The target is a tetratricopeptide (TPR) repeat protein from Actinomadura.

Target sequence: MTHVTEDDLDDLEFDTLRTGDHISAARRLTELAESVSGGVSRANVLLRAGEQWQHAGDHARAAELYRRAMEDGGETYGDPRAYLADALFELGRGDEARALVDQIRADKPRDPEVYRAVAEVLYAQGDATGAHEWAHQRRRRRPGTPRPRRGNRHGRRPRRGPRS

Starting binder: MLERIHFWLARRIRAFRERRYGPDSPEYQEPARRVNRKWDEILDILRLGVPDPERKKYELVMELVDLMEALRRARR

A model of the two together, with the target as the first chain:
């Protein structure tokens, strides 16, 4: 059983900026997700692996990991639907990506990271107006309000129910 | 794409500080505002255009790299 911390993940991923080897990081993160024993959320490790696949340009593998994160239902930083929409746009599946963005919008999420993630997706597609509109709305969350529990409050509730 | 790296780094930095200090602490809030300003600069490159946009994105990425290195060292 592997005990992994968020700091361990940060170190693994930060090294890719020096090496350029996003594929090895993605594979390692996928292995860690399968043996996670505590300290980190499996769903979040899957998202981070998908991000490294996207850095490597493999959007299909990224999408697979983002779907696995959604199915896991654990706590995530941000909303897995935004990550999946990102990969789907890159795969030419824009209608499916836009449906996910619409789901996020309908949920009226309180976490500003969700709004940033959608803005980033639209930016990557060259939609400056959409990106700006989503970025502007991220400020509707009131300062000082206790944050919603992460991973199980981003948009739709995970099928696994609340965490933490 | 440099903007994707920038977005990822900004997210890692915000997550790092939130985890260590909590979302309402000044140690999280002030660096988060700084990161948000850099994030807004990336959006402005697309919306407004700038000379040599890839160079500007690179500079913004390197600022976040330096910040993350400092945070990791302080972690021990």
């Amino acid at each position: 059983m592997t005990h992994v911390t968020e700091d361990d993940l940060d170190d693994l991923e930060f090294d890719t900026l020096r090496t350029g080897d996003h594929i090895s990081a993605a594979r390692r993160l996928t292995e860690l997700a399968e043996s996670v024993s505590g300290g980190v959320s499996r769903a979040n490790v899957l998202l981070r692996a998908g991000e490294q696949w996207q850095h490597a340009g493999d959007h299909a593998r990224a999408a697979e990991l983002y779907r696995r994160a959604m199915e896991d239902g654990g706590e995530t930083y941000g909303d897995p639907r935004a990550y999946l929409a990102d990969a789907l746009f890159e795969l030419g599946r824009g209608d499916e990506a836009r449906a996910l963005v619409d789901q996020i919008r309908a949920d009226k999420p309180r976490d500003p990271e969700v709004y940033r993630a959608v803005a980033e997706v639209l930016y990557a597609q060259g939609d400056a107006t959409g990106a700006h509109e989503w970025a502007h709305q991220r400020r509707r969350r009131r300062p000082g309000t206790p944050r919603p529990r992460r991973g199980n409050r981003h948009g739709r509730r995970p099928r696994r129910g609340p965490r933490s | 794409m440099l903007e994707r790296i920038h977005f990822w780094l900004a997210r890692r930095i915000r997550a790092f500080r939130e985890r260590r200090y909590g979302p309402d602490s000044p140690e999280y809030q002030e660096p988060a505002r700084r990161v948000n300003r850099k994030w807004d600069e990336i959006l402005d490159i697309l919306r407004l255009g700038v000379p040599d946009p890839e160079r500007k994105k690179y500079e913004l990425v390197m600022e976040l790299v330096d910040l993350m290195e400092a945070l990791r060292r302080a972690r021990r």

All structures and binding outcomes here are predictions from modeled interfaces; none was measured.

## Step 1: I5L and I45L

Binder I5, on helix 1, rested against target H55, while I45, on helix 2, had no stable target contact. Changing both to leucine was expected to hurt binding. L5 lay against target L17 instead, and the whole binder shifted. Leucine branches differently from isoleucine, which may have changed how the helices sat, but neither mutation was tested alone. The starting design remained the reference.

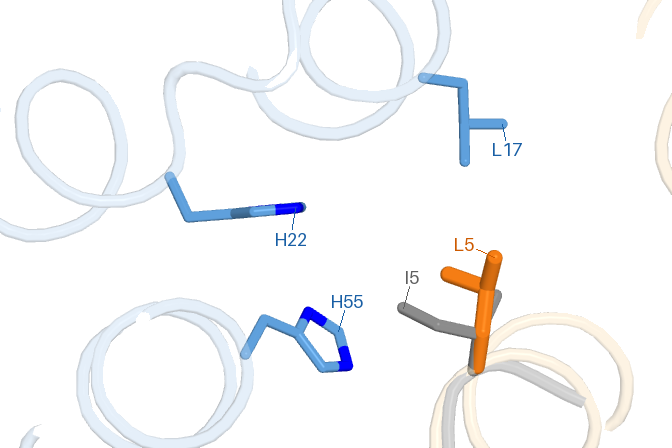
I5L near target L17, H22 and H55, with the old side chain gray, the new one orange and target residues blue. These views use one predicted model apiece and draw its polar contacts as dashes; the text goes by what most predictions agree on, which may be fewer bonds.

## Step 2: R4Y

Binder R4, on helix 1, lay against target H55 and formed salt bridges with D86 and E90. Computed binding went down with tyrosine here. Y4 hydrogen-bonded to E90 and touched A124, but a neutral hydroxyl was probably a poor substitute for a positive charge between two acids. R4 was kept.

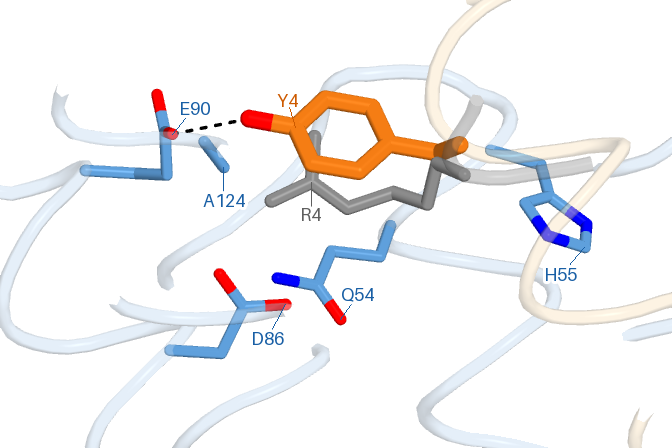
R4Y with target Q54, H55, D86, E90 and A124.

## Step 3: R11K and M68E

On helix 1, binder R11 paired with target E51 and E120, touched Y77 and hydrogen-bonded to Y83. M68, on helix 3, lay against target D10 and F14. The double mutant ranked worse and was dropped. K11 held all of the arginine's partners except E120, and E68 had no stable contact. Lysine's smaller charged group may bridge two acids less well, and glutamate is an unlikely partner for D10, so either mutation could have been responsible.

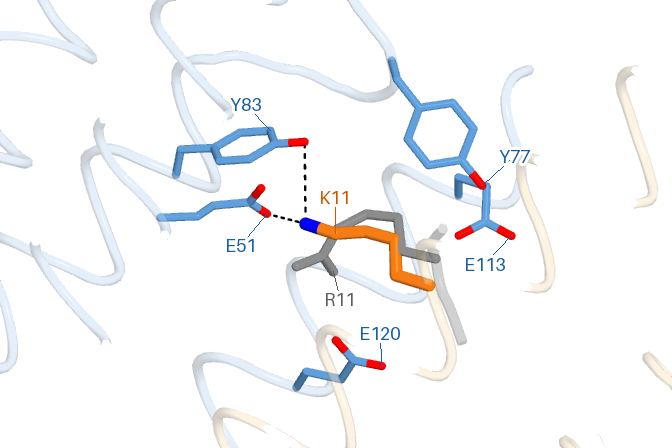
R11K with target E51, Y77, Y83, E113 and E120.

## Step 4: W39I

Binder W39, on helix 2, covered target R116, A119, E120, A135 and R138 and hydrogen-bonded to E120. Isoleucine was predicted to be neutral, so the reference stood. I39 touched only R116. Nearby, binder D40 traded its salt bridges for a hydrogen bond to target H136, and binder L43 reached A131. These adjustments may have offset the missing ring.

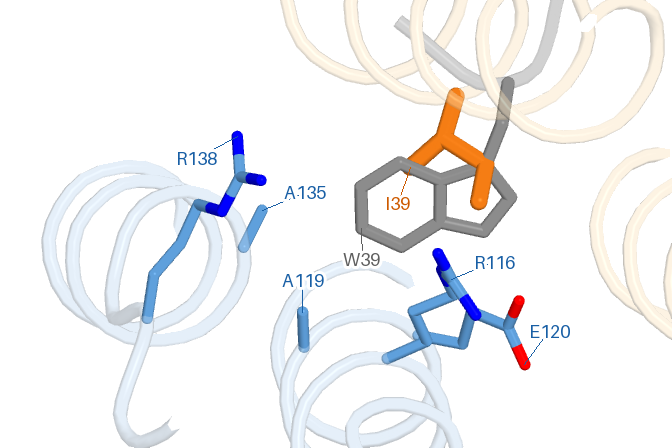
W39I with target R116, A119, E120, A135 and R138.

## Step 5: D40F

Binder D40, also on helix 2, formed salt bridges with target R138 and R139. Computed binding went up with phenylalanine, and this design became the reference. F40 settled against target A135 and H136. Exposed salt bridges often contribute little because water competes for both charges, so covering this patch with a ring was plausibly the better trade.

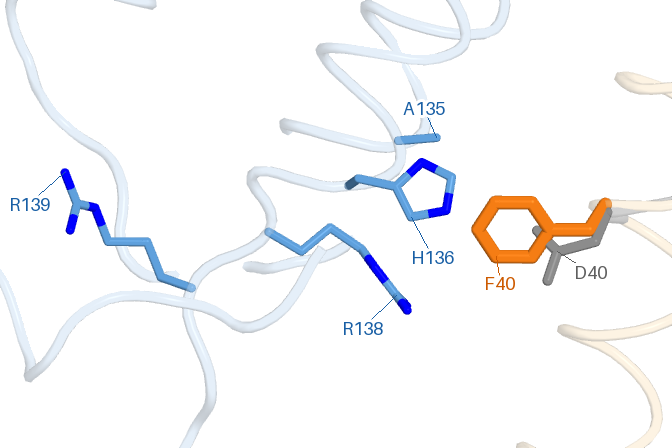
D40F with target A135, H136, R138 and R139.

## Step 6: W8N

Binder W8, on helix 1, sat among target E13, L17 and H55. Asparagine in its place was predicted to be deleterious and was not kept. N8 hydrogen-bonded to H55 but no longer reached E13 or L17. The small polar side chain probably left too much of this surface uncovered, even though binder R12 gained salt bridges to target E13 and E51.

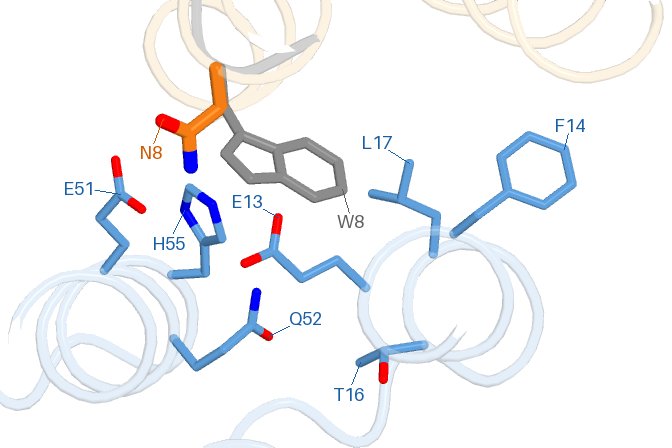
W8N with target E13, L17, E51 and H55 among the residues shown.

## Step 7: R11L and R72I

Binder R11 linked target E51 and E120 and contacted Y77 and Y83. R72, on helix 3, paired with target D11 and lay against F14. Replacing both with aliphatic residues ranked far worse, and both arginines stayed. The mutant could not be placed reliably on the target, so its contacts are unknown. Removing two positive charges that faced acids is a likely cause, though their shares cannot be separated.

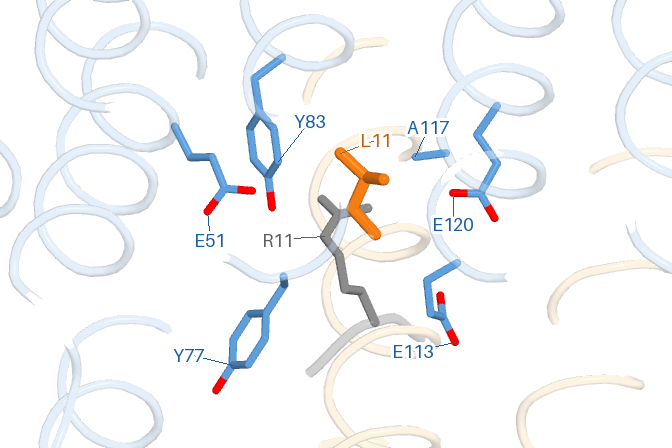
The R11L site with target E51, Y77, Y83 and E120 among the residues shown.

## Step 8: F40A

Binder F40 lay against target A135 and H136. Trimming it to alanine was expected to hurt binding. A40 made no lasting contact with the target, which suggests that the benefit in step 5 came from the ring itself and not merely from removing the aspartate. F40 stayed.

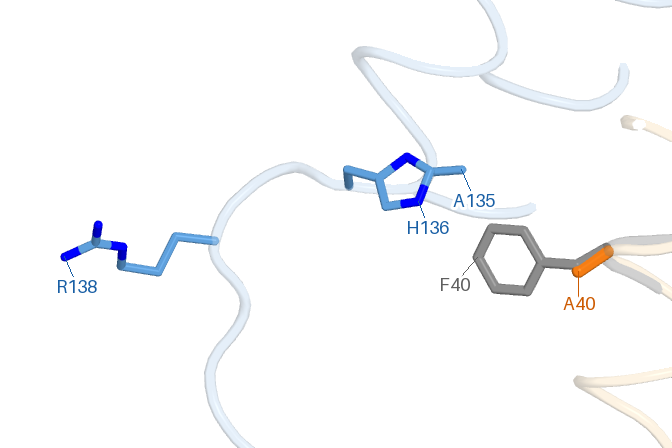
F40A with target A135, H136 and R138.

## Step 9: L46F

In the reference, binder L46 on helix 2 nestled against target Y123, G126 and A128. The phenylalanine variant ranked worse and was set aside. F46 touched only Y123. Its larger, flat ring may have been unable to follow the target's surface around G126 and A128 as leucine did.

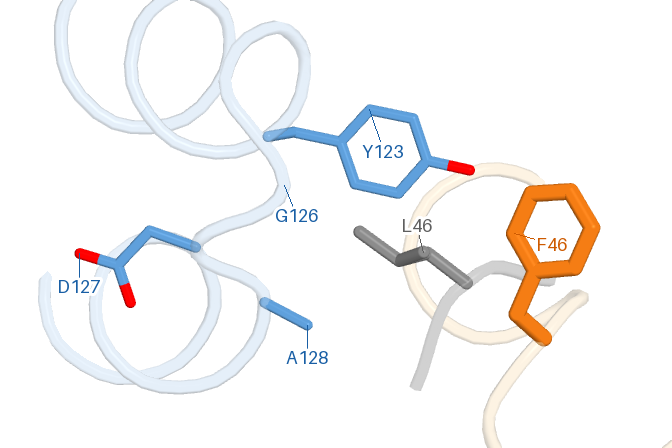
L46F with target Y123, G126, D127 and A128.

## Step 10: R12W and D24N

Binder R12, on helix 1, lay against target R48 despite their like charges. D24, in a binder loop, touched target P143 and hydrogen-bonded to the backbone of G144. With both mutated, computed binding fell sharply, and neither change was kept.

W12 contacted target D10 and E13, hydrogen-bonding to the latter, while N24 had no stable partner. Binder R19 also lost its salt bridge to D7. Removing a positive charge from this mostly acidic area may have cost more than relieving the repulsion gained, but the lost loop contacts could also have mattered.

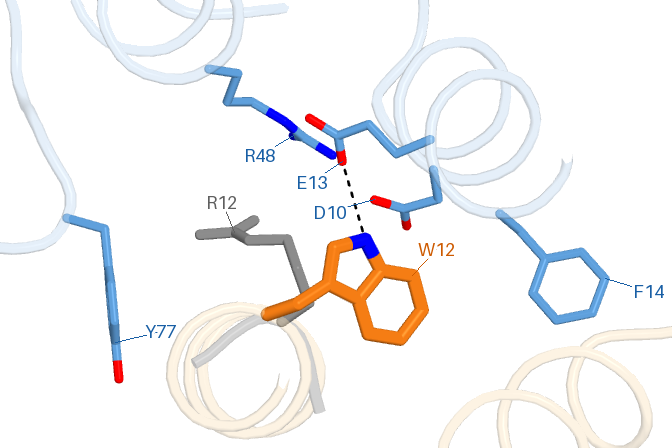
R12W with target D10, E13, F14, R48 and Y77.

## Step 11: R19L

Binder R19, toward the end of helix 1, formed salt bridges with target E6, D7 and D10. Leucine here was predicted to be strongly deleterious, so R19 was retained. L19 touched target Y77 instead, the binder shifted, and binder L9 lost contact with target F14 and L17. As a single mutation, this was good evidence that the arginine helped hold helix 1 in position against the acidic cluster.

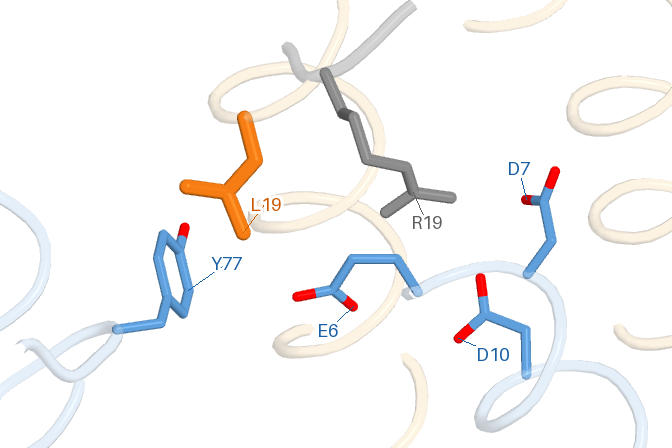
R19L with target E6, D7, D10 and Y77.

## Step 12: N36D and I42L

Both sites were on binder helix 2. N36 hydrogen-bonded to target R116, while I42 touched Y123 and had a backbone hydrogen bond with it. Together the mutations left computed binding essentially unchanged, and the reference stood. D36 formed salt bridges with R116 and R138. L42 kept the backbone bond but lost the close fit against Y123, and binder F40 lost H136. Gains and losses may have canceled.

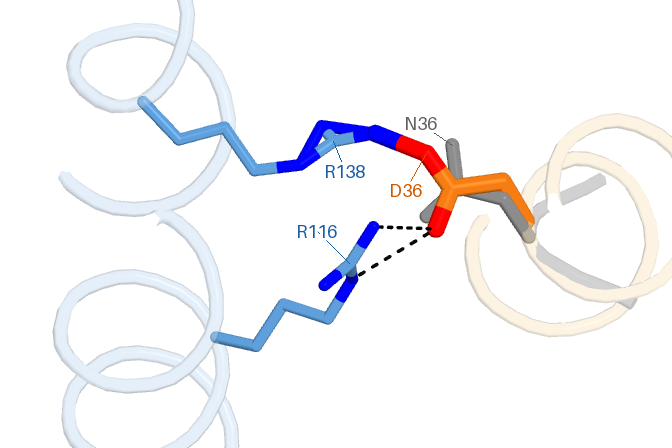
N36D with target R116 and R138.

## Step 13: W8N and W39D

Binder W8 contacted target E13, L17 and H55, while W39 covered R116, A119, E120 and A135. Replacing both tryptophans ranked far worse and was not carried forward. N8 again hydrogen-bonded to H55, D39 sat close to the like-charged E120, and the binder moved. The drop exceeded that of W8N alone, implicating W39D. Since isoleucine had been tolerated at position 39, the negative charge was a likelier problem than the smaller size.

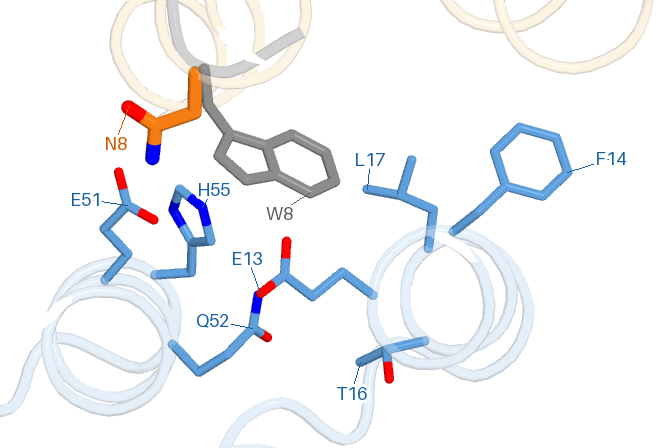
W8N with target E13, L17, E51 and H55 among the residues shown.

## Step 14: L43S

Binder L43, on helix 2, leaned on target Y123. Serine was expected to hurt binding, and leucine was kept. S43 only grazed the tyrosine, and binder W39 lost its contact with R116 and its hydrogen bond to E120. A short polar side chain probably could neither cover Y123 nor support the neighboring tryptophan.

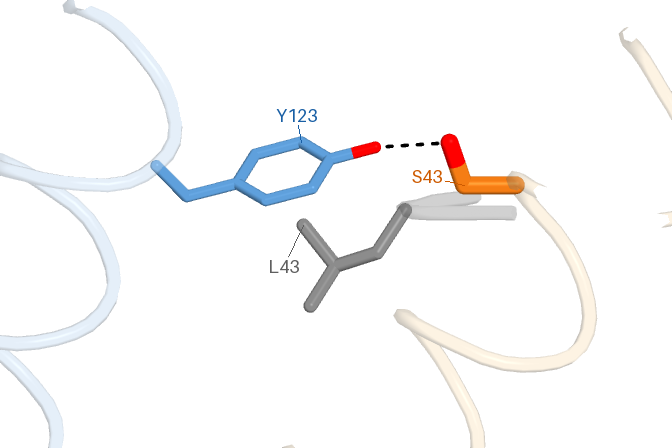
L43S beside target Y123, with the old binder overlaid on the new pose.

## Step 15: L43I and K57R

Binder L43 rested on target Y123, which K57, on helix 3, only brushed. Computed binding went down steeply for this pair, leaving the reference unchanged. I43 still contacted Y123 and R57 still only brushed it, so the contacts at the mutated sites did not explain the drop. Elsewhere, binder I42 lost its backbone hydrogen bond with Y123 and L9 lost target F14, but neither loss could be traced to one mutation.

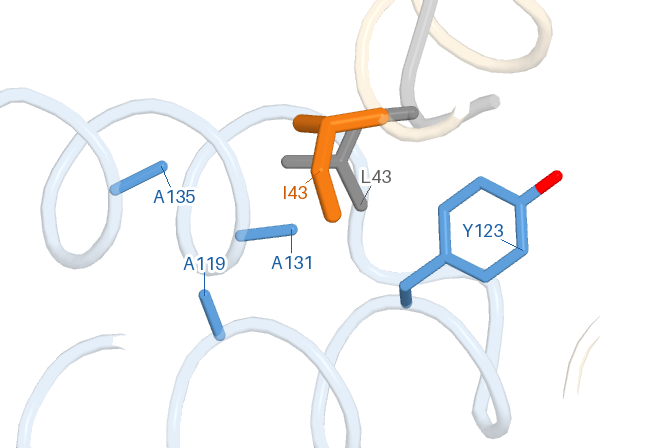
L43I with target A119, Y123, A131 and A135.

## Step 16: A15D

Binder A15, on helix 1, sat against target Y77. Aspartate was predicted to be deleterious and was discarded. D15 had no stable target contact. A small nonpolar group presumably fitted against the tyrosine better than a carboxylate, which is costly to strip of water.

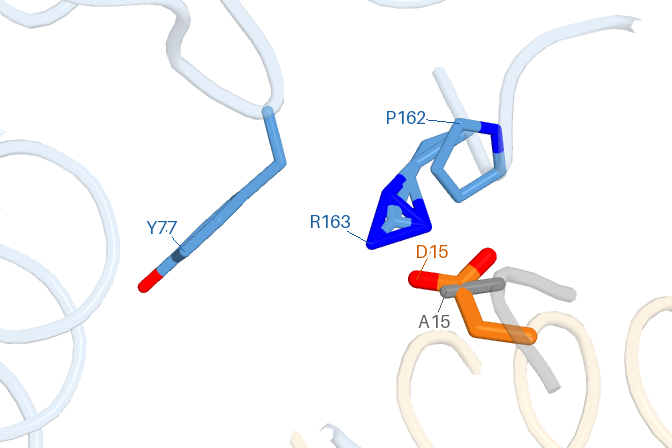
A15D with target Y77, P162 and R163.

## Step 17: F7Y and M68P

Binder F7, on helix 1, lay against target E120 and Y123, and M68, on helix 3, touched F14. The combination ranked far worse and was dropped. No trustworthy binding pose emerged. Proline within a helix removes a backbone hydrogen bond and tends to kink it, making M68P the natural suspect, but the added hydroxyl of F7Y was never tested separately.

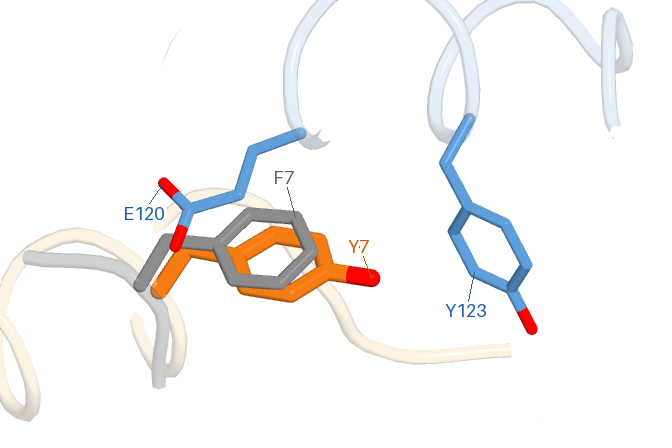
The F7Y site with target E120 and Y123.

## Step 18: W8F and I42F

Binder W8 sat among target E13, L17 and H55, and I42 met Y123 through both a close contact and a backbone hydrogen bond. Phenylalanine at both sites was expected to help, and this design became the reference.

F8 and F42 kept their predecessors' partners. Binder R4 gained a hydrogen bond to target Q54 and R12 a salt bridge to E13, while R11 lost its bond to Y83. Unlike asparagine, F8 preserved the aromatic cover, and F42 may have fitted Y123 more snugly. Either or both could have produced the gain.

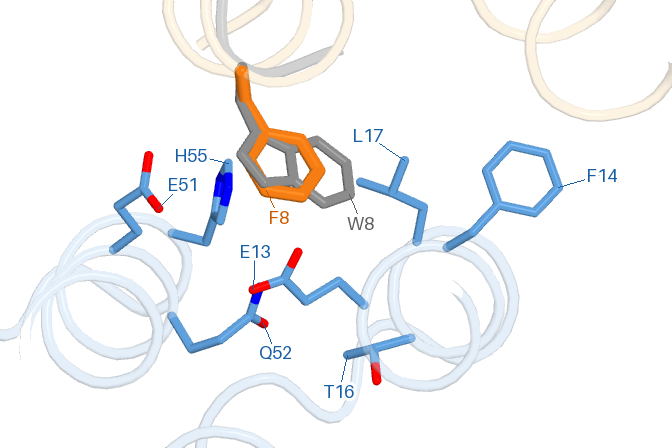
W8F with target E13, L17, E51 and H55 among the residues shown.

## Step 19: F16R and P31L

Binder F16, on helix 1, made only glancing contact with target D7 and D10. P31, on helix 2, had no stable target contact. Computed binding went up, and both mutations were kept.

R16 lay against D7 and formed salt bridges with D10 and D11, and binder E18 gained one with target R150. L31 remained out of contact. Arginine suits this acidic patch, but removing the proline might also have steadied helix 2, so the credit cannot be assigned to either alone.

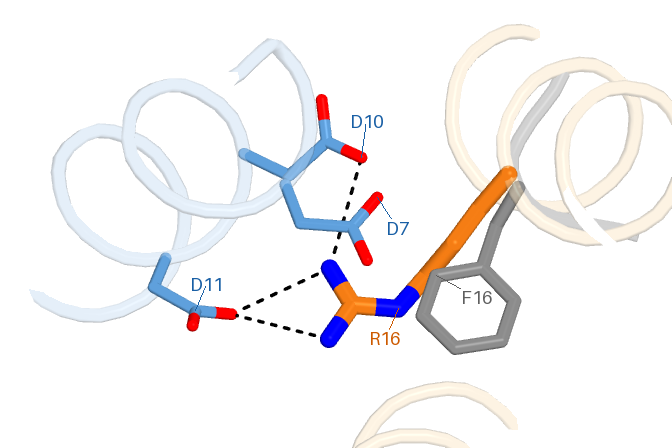
F16R with target D7, D10 and D11.

## What the predictions favor

The best design carried W8F, F16R, P31L, D40F and I42F. It ranked far better than the start, and its interface was modeled with confidence.

Final binder: MLERIHFFLARRIRARRERRYGPDSPEYQELARRVNRKWFEFLDILRLGVPDPERKKYELVMELVDLMEALRRARR

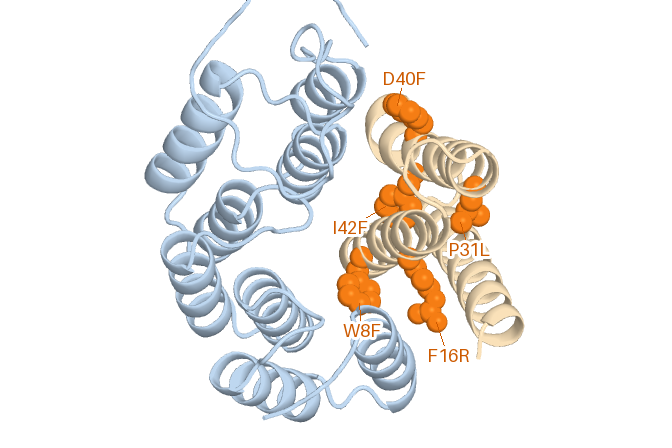
The final complex, with the target pale blue, the binder pale orange and side chains that differ from the start as orange spheres.

The predictions favor arginines facing the target's acids: binder R19 at the E6, D7 and D10 cluster, and R4 at D86 and E90. R11 between E51 and E120, R12 near E13, R16 by D10 and D11, and R72 by D11 fit the same pattern, though they were changed only in pairs.

The other positions favor nonpolar side chains of the right shape: an aromatic at binder position 8 against target L17 and H55, phenylalanine at 40 over A135 and H136, and alanine at 15 against Y77. Around target Y123, the preferred set was L43 and L46, joined by F7 and F42. Position 39 accepted tryptophan or isoleucine.

The predictions argue against removing the arginines, putting small polar residues at binder positions 8 or 43, placing aspartate at 15 or 39, enlarging L46 to phenylalanine and, less certainly, introducing proline into helix 3.